# Shaping a nanobody against a flagellar operon protein

A phenylalanine, one residue from the end of the target chain, lies among several nanobody side chains in the starting model. It belongs to a flagellar operon protein from Desulfuromonas, at a site built largely from hydrophobic strand residues. Every structure and outcome here comes from structure prediction, and no binding has been measured.

Target sequence: MATPAVRHAAKDVGTIRFSAHSRQRMLKRGVQFSAGQLARIEEALITLQHKGSRTSVVMVDGAALVVSVPQATVVTVVDQAGLRDQVFTNIDSAVFA

Starting nanobody: QVQLQESGGGLVQAGDSLRLSCAASGRFDRIDFMGWFRQAPGKEREFVAASDYRGYYADSVKGRFTISRNNAKNTVYLQMNSLKPEDTAVYYCVAFILFYNPVTGQRSLPVYWGQGTQVTVSS

Backbone model:
């Protein structure tokens, strides 16, 4: 059972959190992400961390996530309907997951 | 500012191919993505495909649709092969375009949509 380092390394790889605000918006709007989508989002986070990004838009199929990269946290979610007239401000990068 | 001009839609039979184009024009610093969403009658708009330096596809179109870009023309293409009646929809071009303000150092990412082009696939 000597996997603390392996477990910590896996824990250090792209673990993303959802703020209380983003979870409330997801619930209200009926937005959920599959395990496969979450894995792609976490890979995108790793890319953003390597670029030194601070606030990024991550596109996942039809939804947009505003991510605070240093905090590894989704701070807001914009569903497909909300994208029509959307302008994201204070964003330094955007990626597709 | 920025305008997206779509072309290539039409009426075809099942099994046929179509190629959609969308050209971005106007003043901007960089196009981060271009891509396509579609909306069938009575359904919500859904993601189809997007391109940055790679192609991304909805599961329903993988293997049949191919997205590509011509960066010199700021144009994205969607090659649609083996079309099925369920591909019938209005196809909307989308572009995520980054603007840099050199005075404030701030960046913004407005999302631009085309007006849509109809694709109808009859059996």
């Amino acid at each position: 059972m000597a996997t603390p380092a392996v477990r910590h390394a896996a824990k250090d790889v792209g673990t993303i959190r959802f703020s209380a605000h983003s979870r409330q918006r997801m619930l209200k709007r009926g937005v959920q992400f599959s395990a496969g989508q979450l894995a792609r989002i976490e890979e995108a986070l790793i890319t953003l961390q390597h670029k030194g990004s601070r606030t990024s838009v991550v596109m996942v199929d039809g939804a947009a996530l505003v991510v605070s990269v240093p905090q590894a946290t989704v701070v807001t979610v914009v569903d497909q309907a909300g994208l029509r007239d959307q302008v994201f401000t204070n964003i330094d990068s955007a990626v597709f997951a | 500012q920025v305008q997206l001009q779509e072309s290539g839609g039409g009426l075809v039979q099942a099994g046929d191919s179509l190629r959609l184009s969308c050209a971005a024009s106007g003043r901007f610093d960089r196009i981060d993505f271009m891509g396509w969403f579609r909306q069938a009658p009575g359904k919500e708009r859904e993601f189809v495909a997007a391109s940055d330096y790679r192609g991304y596809y909805a599961d329903s179109v993988k293997g049949r649709f191919t997205i590509s870009r011509n960066n010199a023309k700021n144009t994205v293409y969607l090659q649609m092969n083996s079309l099925k009646p369920e591909d019938t929809a209005v196809y909307y071009c989308v572009a995520f375009i980054l603007f840099y303000n050199p005075v404030t150092g701030q960046r913004s990412l407005p999302v631009y949509w085309g007006q849509g082009t109809q694709v109808t696939v009859s059996s």

Numbering is sequential along each chain and follows no antibody scheme. Both chains have an F96. Target F96, the ring just described, meets binder F33, F47, A50 and Y56, while binder F96 rests on target M59. The nanobody's third binding loop, CDR3, makes backbone hydrogen bonds with target Q86, F88, N90 and I91.

All mutations are in the binder, and each variant is compared with the baseline, the best design so far. Mutations come in pairs, so explanations of their separate effects are inferences.

## 1. Positions 50 and 56

Changing A to N at position 50 and Y to R at position 56 is predicted to impair binding severely. Both original CDR2 residues lie against target F96, and the variant cannot be placed reliably. Polar and charged groups probably make poor neighbours for that ring. The starting design remains the baseline.

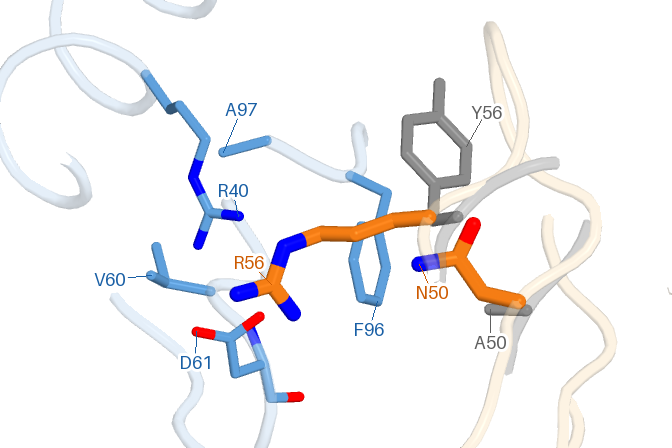
The mutations at positions 50 and 56, overlaid on the baseline pose near target D61, F96 and A97, with old side chains gray, new ones orange and target residues blue. These views use one predicted model apiece and draw its polar contacts as dashes; some don't hold up in repeat predictions, and the text doesn't count them.

## 2. Positions 56 and 110

With Y to H at position 56 and P to Y at position 110, the modelled interface improves. H56 keeps an aromatic ring against target F96, and Y110 in CDR3 meets target V87 as proline does. Binder F47 loses its backbone hydrogen bond to target Q80, so the contacts do not explain the gain. This becomes the baseline.

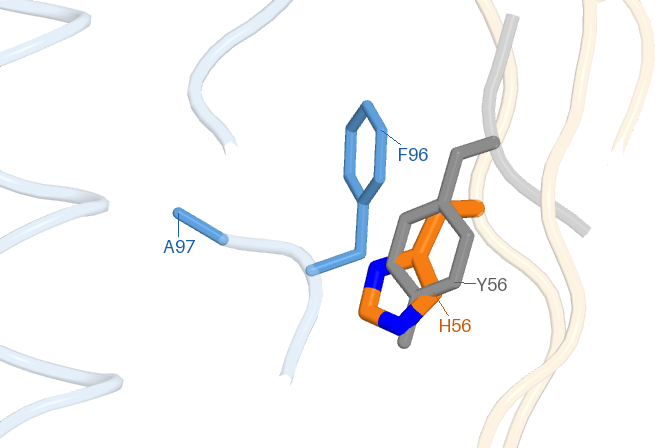
Y to H at position 56, beside target F96 and A97.

## 3. Positions 32 and 33

Mutating D to E at position 32 and F to Y at position 33, in CDR1, is predicted to diminish binding. E32 only grazes target A94, whose backbone now bonds to Y33 instead. Position 33 loses target M59, and binder R30 and D52 lose hydrogen bonds to the target backbone. These losses may outweigh the new bond, and the pair is dropped.

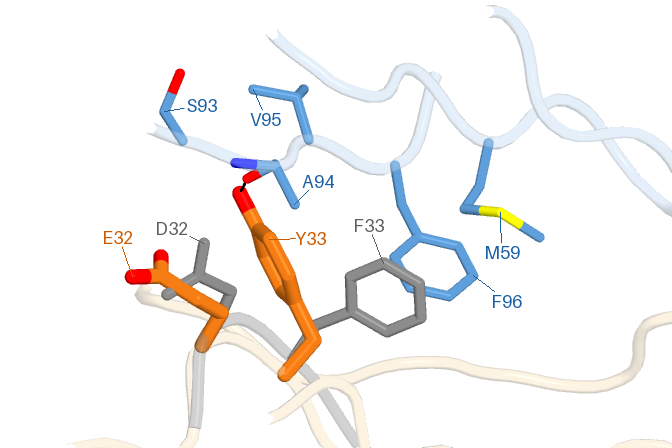
The mutations at positions 32 and 33, near target M59, A94 and F96.

## 4. Positions 53 and 109

Y to W at position 53 with L to R at position 109 is predicted to be strongly deleterious. No dependable complex emerges. In the baseline, which stands, Y53 merely brushes target K51, but L109 nestles among target V57, F88, I91 and A94. A charge in that hydrophobic patch is the likelier problem.

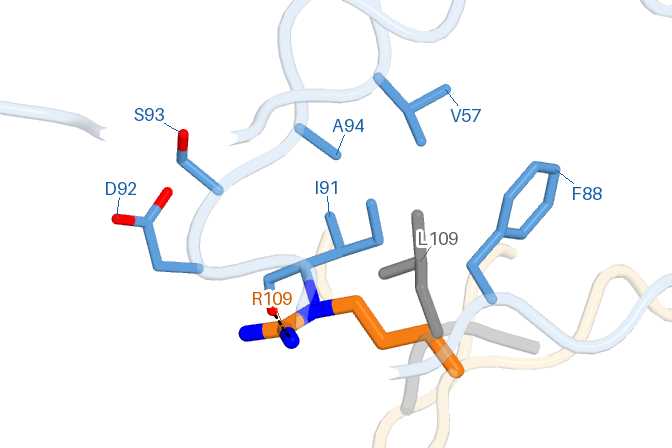
L to R at position 109, among target V57, F88, I91 and A94.

## 5. Positions 96 and 111

After F to V at position 96 and V to I at position 111, the modelled interface deteriorates sharply, and the binder's placement becomes uncertain. Baseline F96 contacts target M59, while V111 pairs its backbone with target Q86. Valine may be too short to replace the ring. Neither mutation is kept.

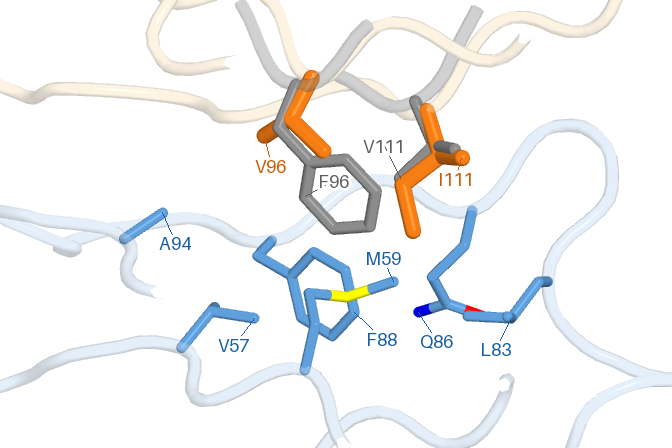
The mutations at positions 96 and 111, near target M59, L83 and Q86.

## 6. Positions 32 and 52

Changing D to I at position 32 and D to Y at position 52 is predicted to boost binding. The aspartates' hydrogen bonds to the target backbone give way to packing: I32 against target A94, and Y52 against target V95 and F96. This nonpolar strand plausibly prefers hydrophobic cover to charged neighbours. Binder F37 also reaches target L83, and F47 regains its bond to target Q80. Both mutations join the baseline.

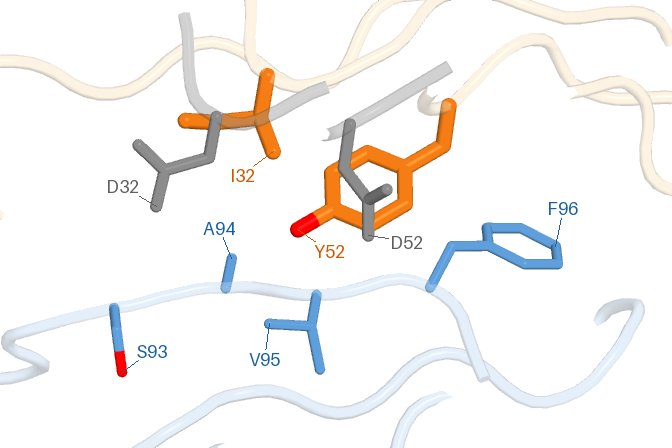
The mutations at positions 32 and 52, along target S93 to F96.

## 7. Positions 50 and 109

A to S at position 50 with L to E at position 109 is predicted to diminish binding greatly. The model finds no convincing arrangement. A hydroxyl beside target F96 may cost something, but burying a carboxylate by target V57, F88 and I91 probably costs more. The baseline holds.

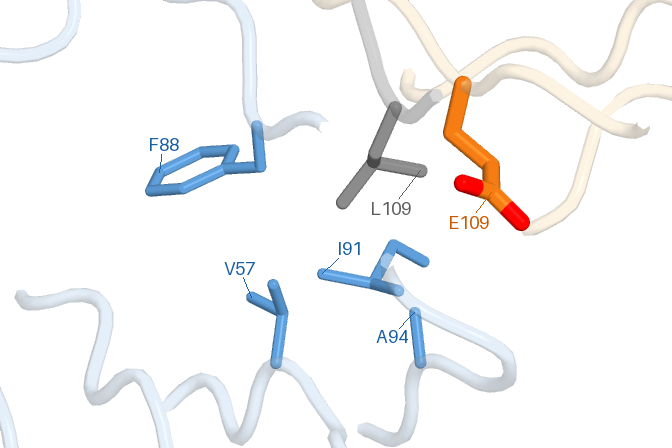
L to E at position 109, overlaid on the baseline pose near target V57, F88 and I91.

## 8. Positions 52 and 109

Mutating Y to L at position 52 and L to I at position 109 is predicted to impair binding. L52 keeps target V95 but loses target F96. I109 retains its backbone bond to target F88 but no longer reaches target V57 or A94, suggesting that branching matters even at equal size. The variant is set aside.

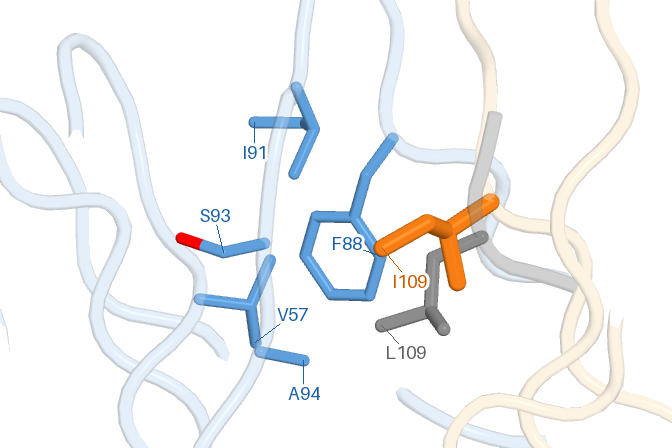
L to I at position 109, with target V57, F88, I91 and A94.

## 9. Positions 52 and 96

Y to F at position 52 with F to V at position 96 is predicted to be highly deleterious, leaving no trustworthy pose. F52 still offers a ring for target V95 and F96. Suspicion falls on binder V96, shared with variant 5, which removes the ring touching target M59 and L83. The baseline is unchanged.

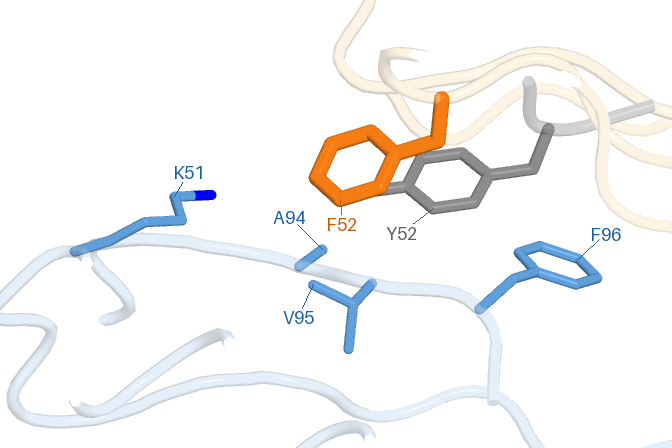
Y to F at position 52, near target V95 and F96.

## 10. Positions 109 and 110

With L to V at position 109 and Y to L at position 110, the modelled interface deteriorates. V109 bonds to the backbone of target I91 instead of F88, and L110 leaves target V87. Backbone bonds to target Q86 and N90 also disappear, as though CDR3 has slipped along the strand. The pair is discarded.

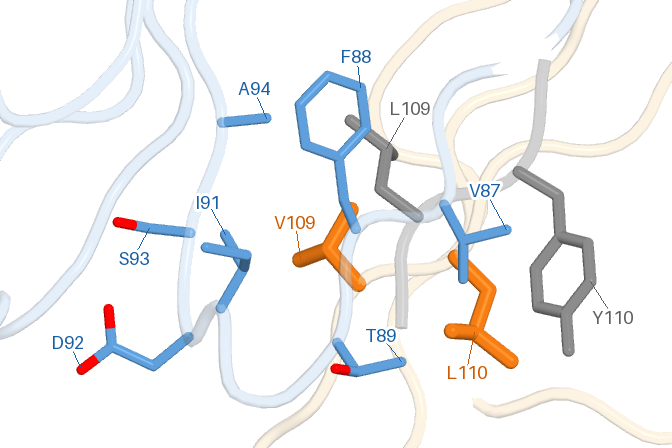
The mutations at positions 109 and 110, near target V87, F88 and I91.

## 11. Positions 33 and 52

Changing F to R at position 33 and Y to V at position 52 is predicted to impair binding greatly. R33 still meets target F96 but loses M59, while V52 makes no lasting contact. Removing both rings probably uncovers hydrophobic surface, despite some new framework contacts. Neither is carried forward.

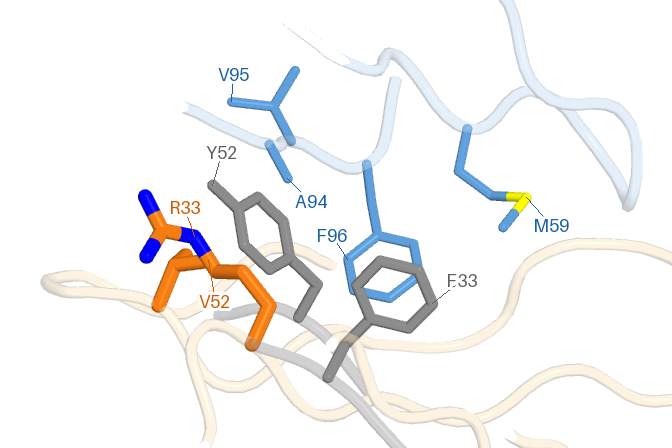
The mutations at positions 33 and 52, near target M59, V95 and F96.

## 12. Positions 110 and 111

Y to V at position 110 with V to Y at position 111 is predicted to diminish binding sharply, and the complex is poorly defined. In the retained baseline, these residues lie against target V87 and Q86. A bulky Y111 might disturb the backbone pairing there.

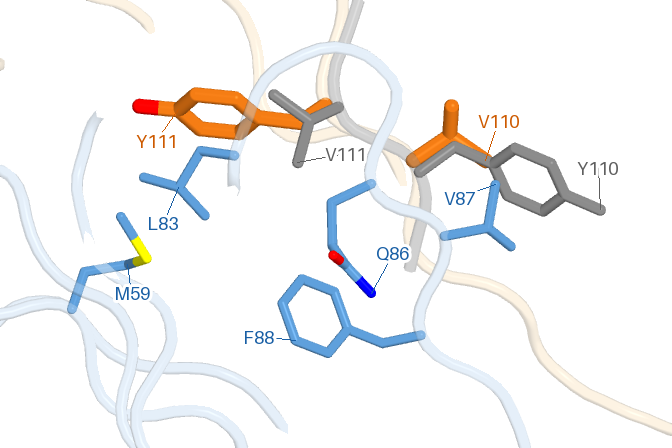
The mutations at positions 110 and 111, beside target Q86, V87 and F88.

## 13. Positions 32 and 56

Mutating I to F at position 32 and H to F at position 56 is predicted to be deleterious. F32 adds contact with target S93, and F56 lies against target F96 and A97. However, phenylalanine cannot make histidine's hydrogen bond to the backbone of target A97, which may explain the decline. The baseline stays.

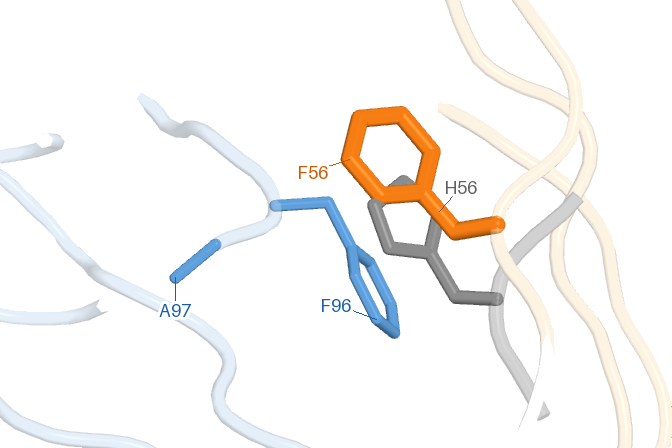
H to F at position 56, beside target F96 and A97.

## 14. Positions 57 and 108

After Y to R at position 57 and S to G at position 108, the modelled interface deteriorates severely, with no reliable placement. Baseline Y57 only skims target D61, and S108 target V87 to N90, so contacts explain little. Glycine may loosen CDR3. Both mutations are dropped.

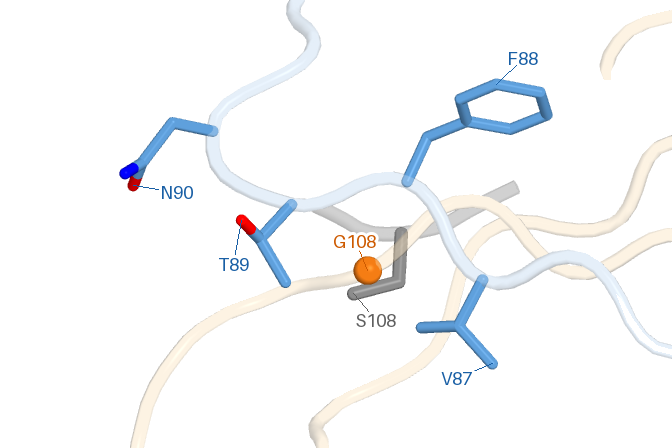
S to G at position 108, along target V87 to N90.

## 15. Positions 96 and 98

F to W at position 96 with L to V at position 98 is predicted to impair binding strongly. W96 adds target V57 and F88 to its contacts, but binder F37 and W113 lose target L83, and V98 loses a faint touch on target I91. The larger ring may displace its neighbours. The baseline remains.

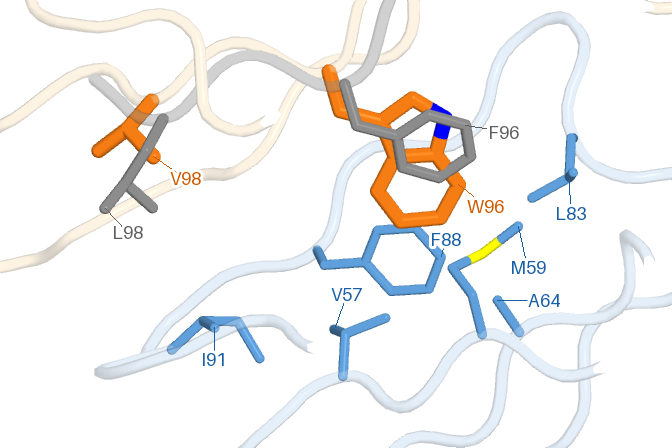
The mutations at positions 96 and 98, near target M59, L83, F88 and I91.

## 16. Positions 52 and 110

Changing Y to W at both position 52 and position 110 is predicted to diminish binding. W52 still meets target V95 and F96, and W110 target V87, so the contacts offer no clear reason. The tyrosines stay.

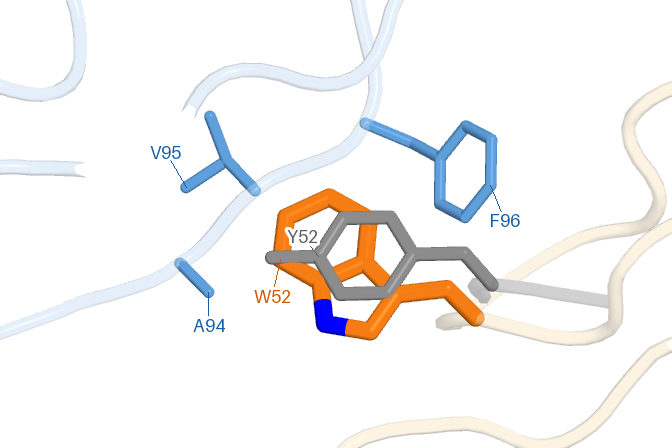
Y to W at position 52, beside target A94, V95 and F96.

## 17. Positions 109 and 110

L to Y at position 109 with Y to D at position 110 is predicted to be severely deleterious. The binder finds no settled position. Tyrosine may overfill leucine's space by target F88 and I91, while aspartate is a poor partner for target V87. Neither is adopted.

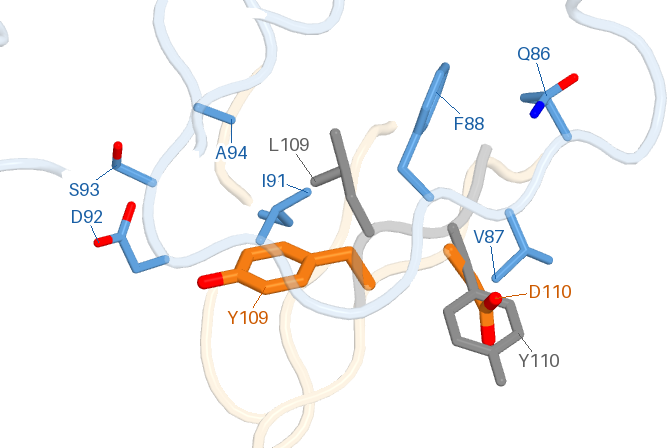
The mutations at positions 109 and 110, overlaid on the baseline pose near target V87, F88 and I91.

## 18. Positions 96 and 98

With F to L at position 96 and L to M at position 98, the modelled interface deteriorates. L96 loses target M59 and L83 and only brushes A94, while M98 has no stable partner. Leucine apparently lacks the ring's reach, and the baseline is kept.

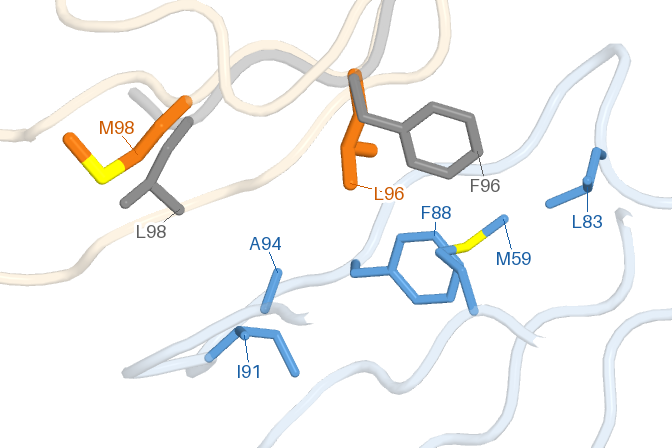
The mutations at positions 96 and 98, near target M59, L83 and A94.

## 19. Positions 100 and 108

Mutating Y to R at position 100 and S to N at position 108 is predicted to improve binding. Position 100 makes no lasting target contact before or after. N108 replaces serine's glancing contacts by resting against target T89 and hydrogen bonding to the backbone of N90, making it the likelier contributor. Binder Q106 also gains target N90, although V111 loses its hold on target Q86. Both mutations are kept.

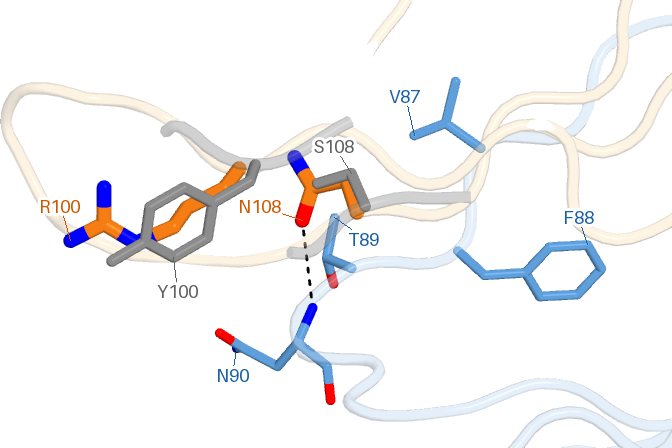
The mutations at positions 100 and 108, with target T89 and N90.

## What this target wants from a binder

Variant 19 is the best design overall and is predicted to bind far better than the start. It carries I32, Y52, H56, R100, N108 and Y110, and its interface is modelled with confidence.

Final nanobody: QVQLQESGGGLVQAGDSLRLSCAASGRFDRIIFMGWFRQAPGKEREFVAASYYRGHYADSVKGRFTISRNNAKNTVYLQMNSLKPEDTAVYYCVAFILFRNPVTGQRNLYVYWGQGTQVTVSS

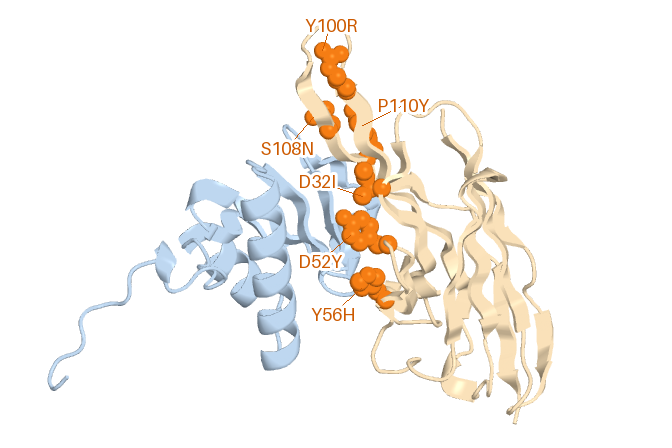
The final complex, with the target pale blue, the binder pale orange and side chains that differ from the start as orange spheres.

The predictions favor closely fitted hydrophobic side chains in CDR3: leucine at 109 against target V57, F88, I91 and A94, and phenylalanine at 96 against target M59 and L83. Every variant replacing either fares worse, though always with a second mutation. Nearby, they favor backbone pairing through binder positions 107 and 109, asparagine at 108 for target N90, and tyrosine at 110 over target V87.

Around target A94 to A97, they favor nonpolar and aromatic cover from binder I32, F33, F47, A50 and Y52, with H56 supplying both a ring and a hydrogen bond. Framework F37 and W113 cover target L83.

The predictions argue against charge at 33 or 109, a different size or shape at 96 or 109, and enlarging rings that already fit, since extra contacts do not necessarily give a better modelled interface.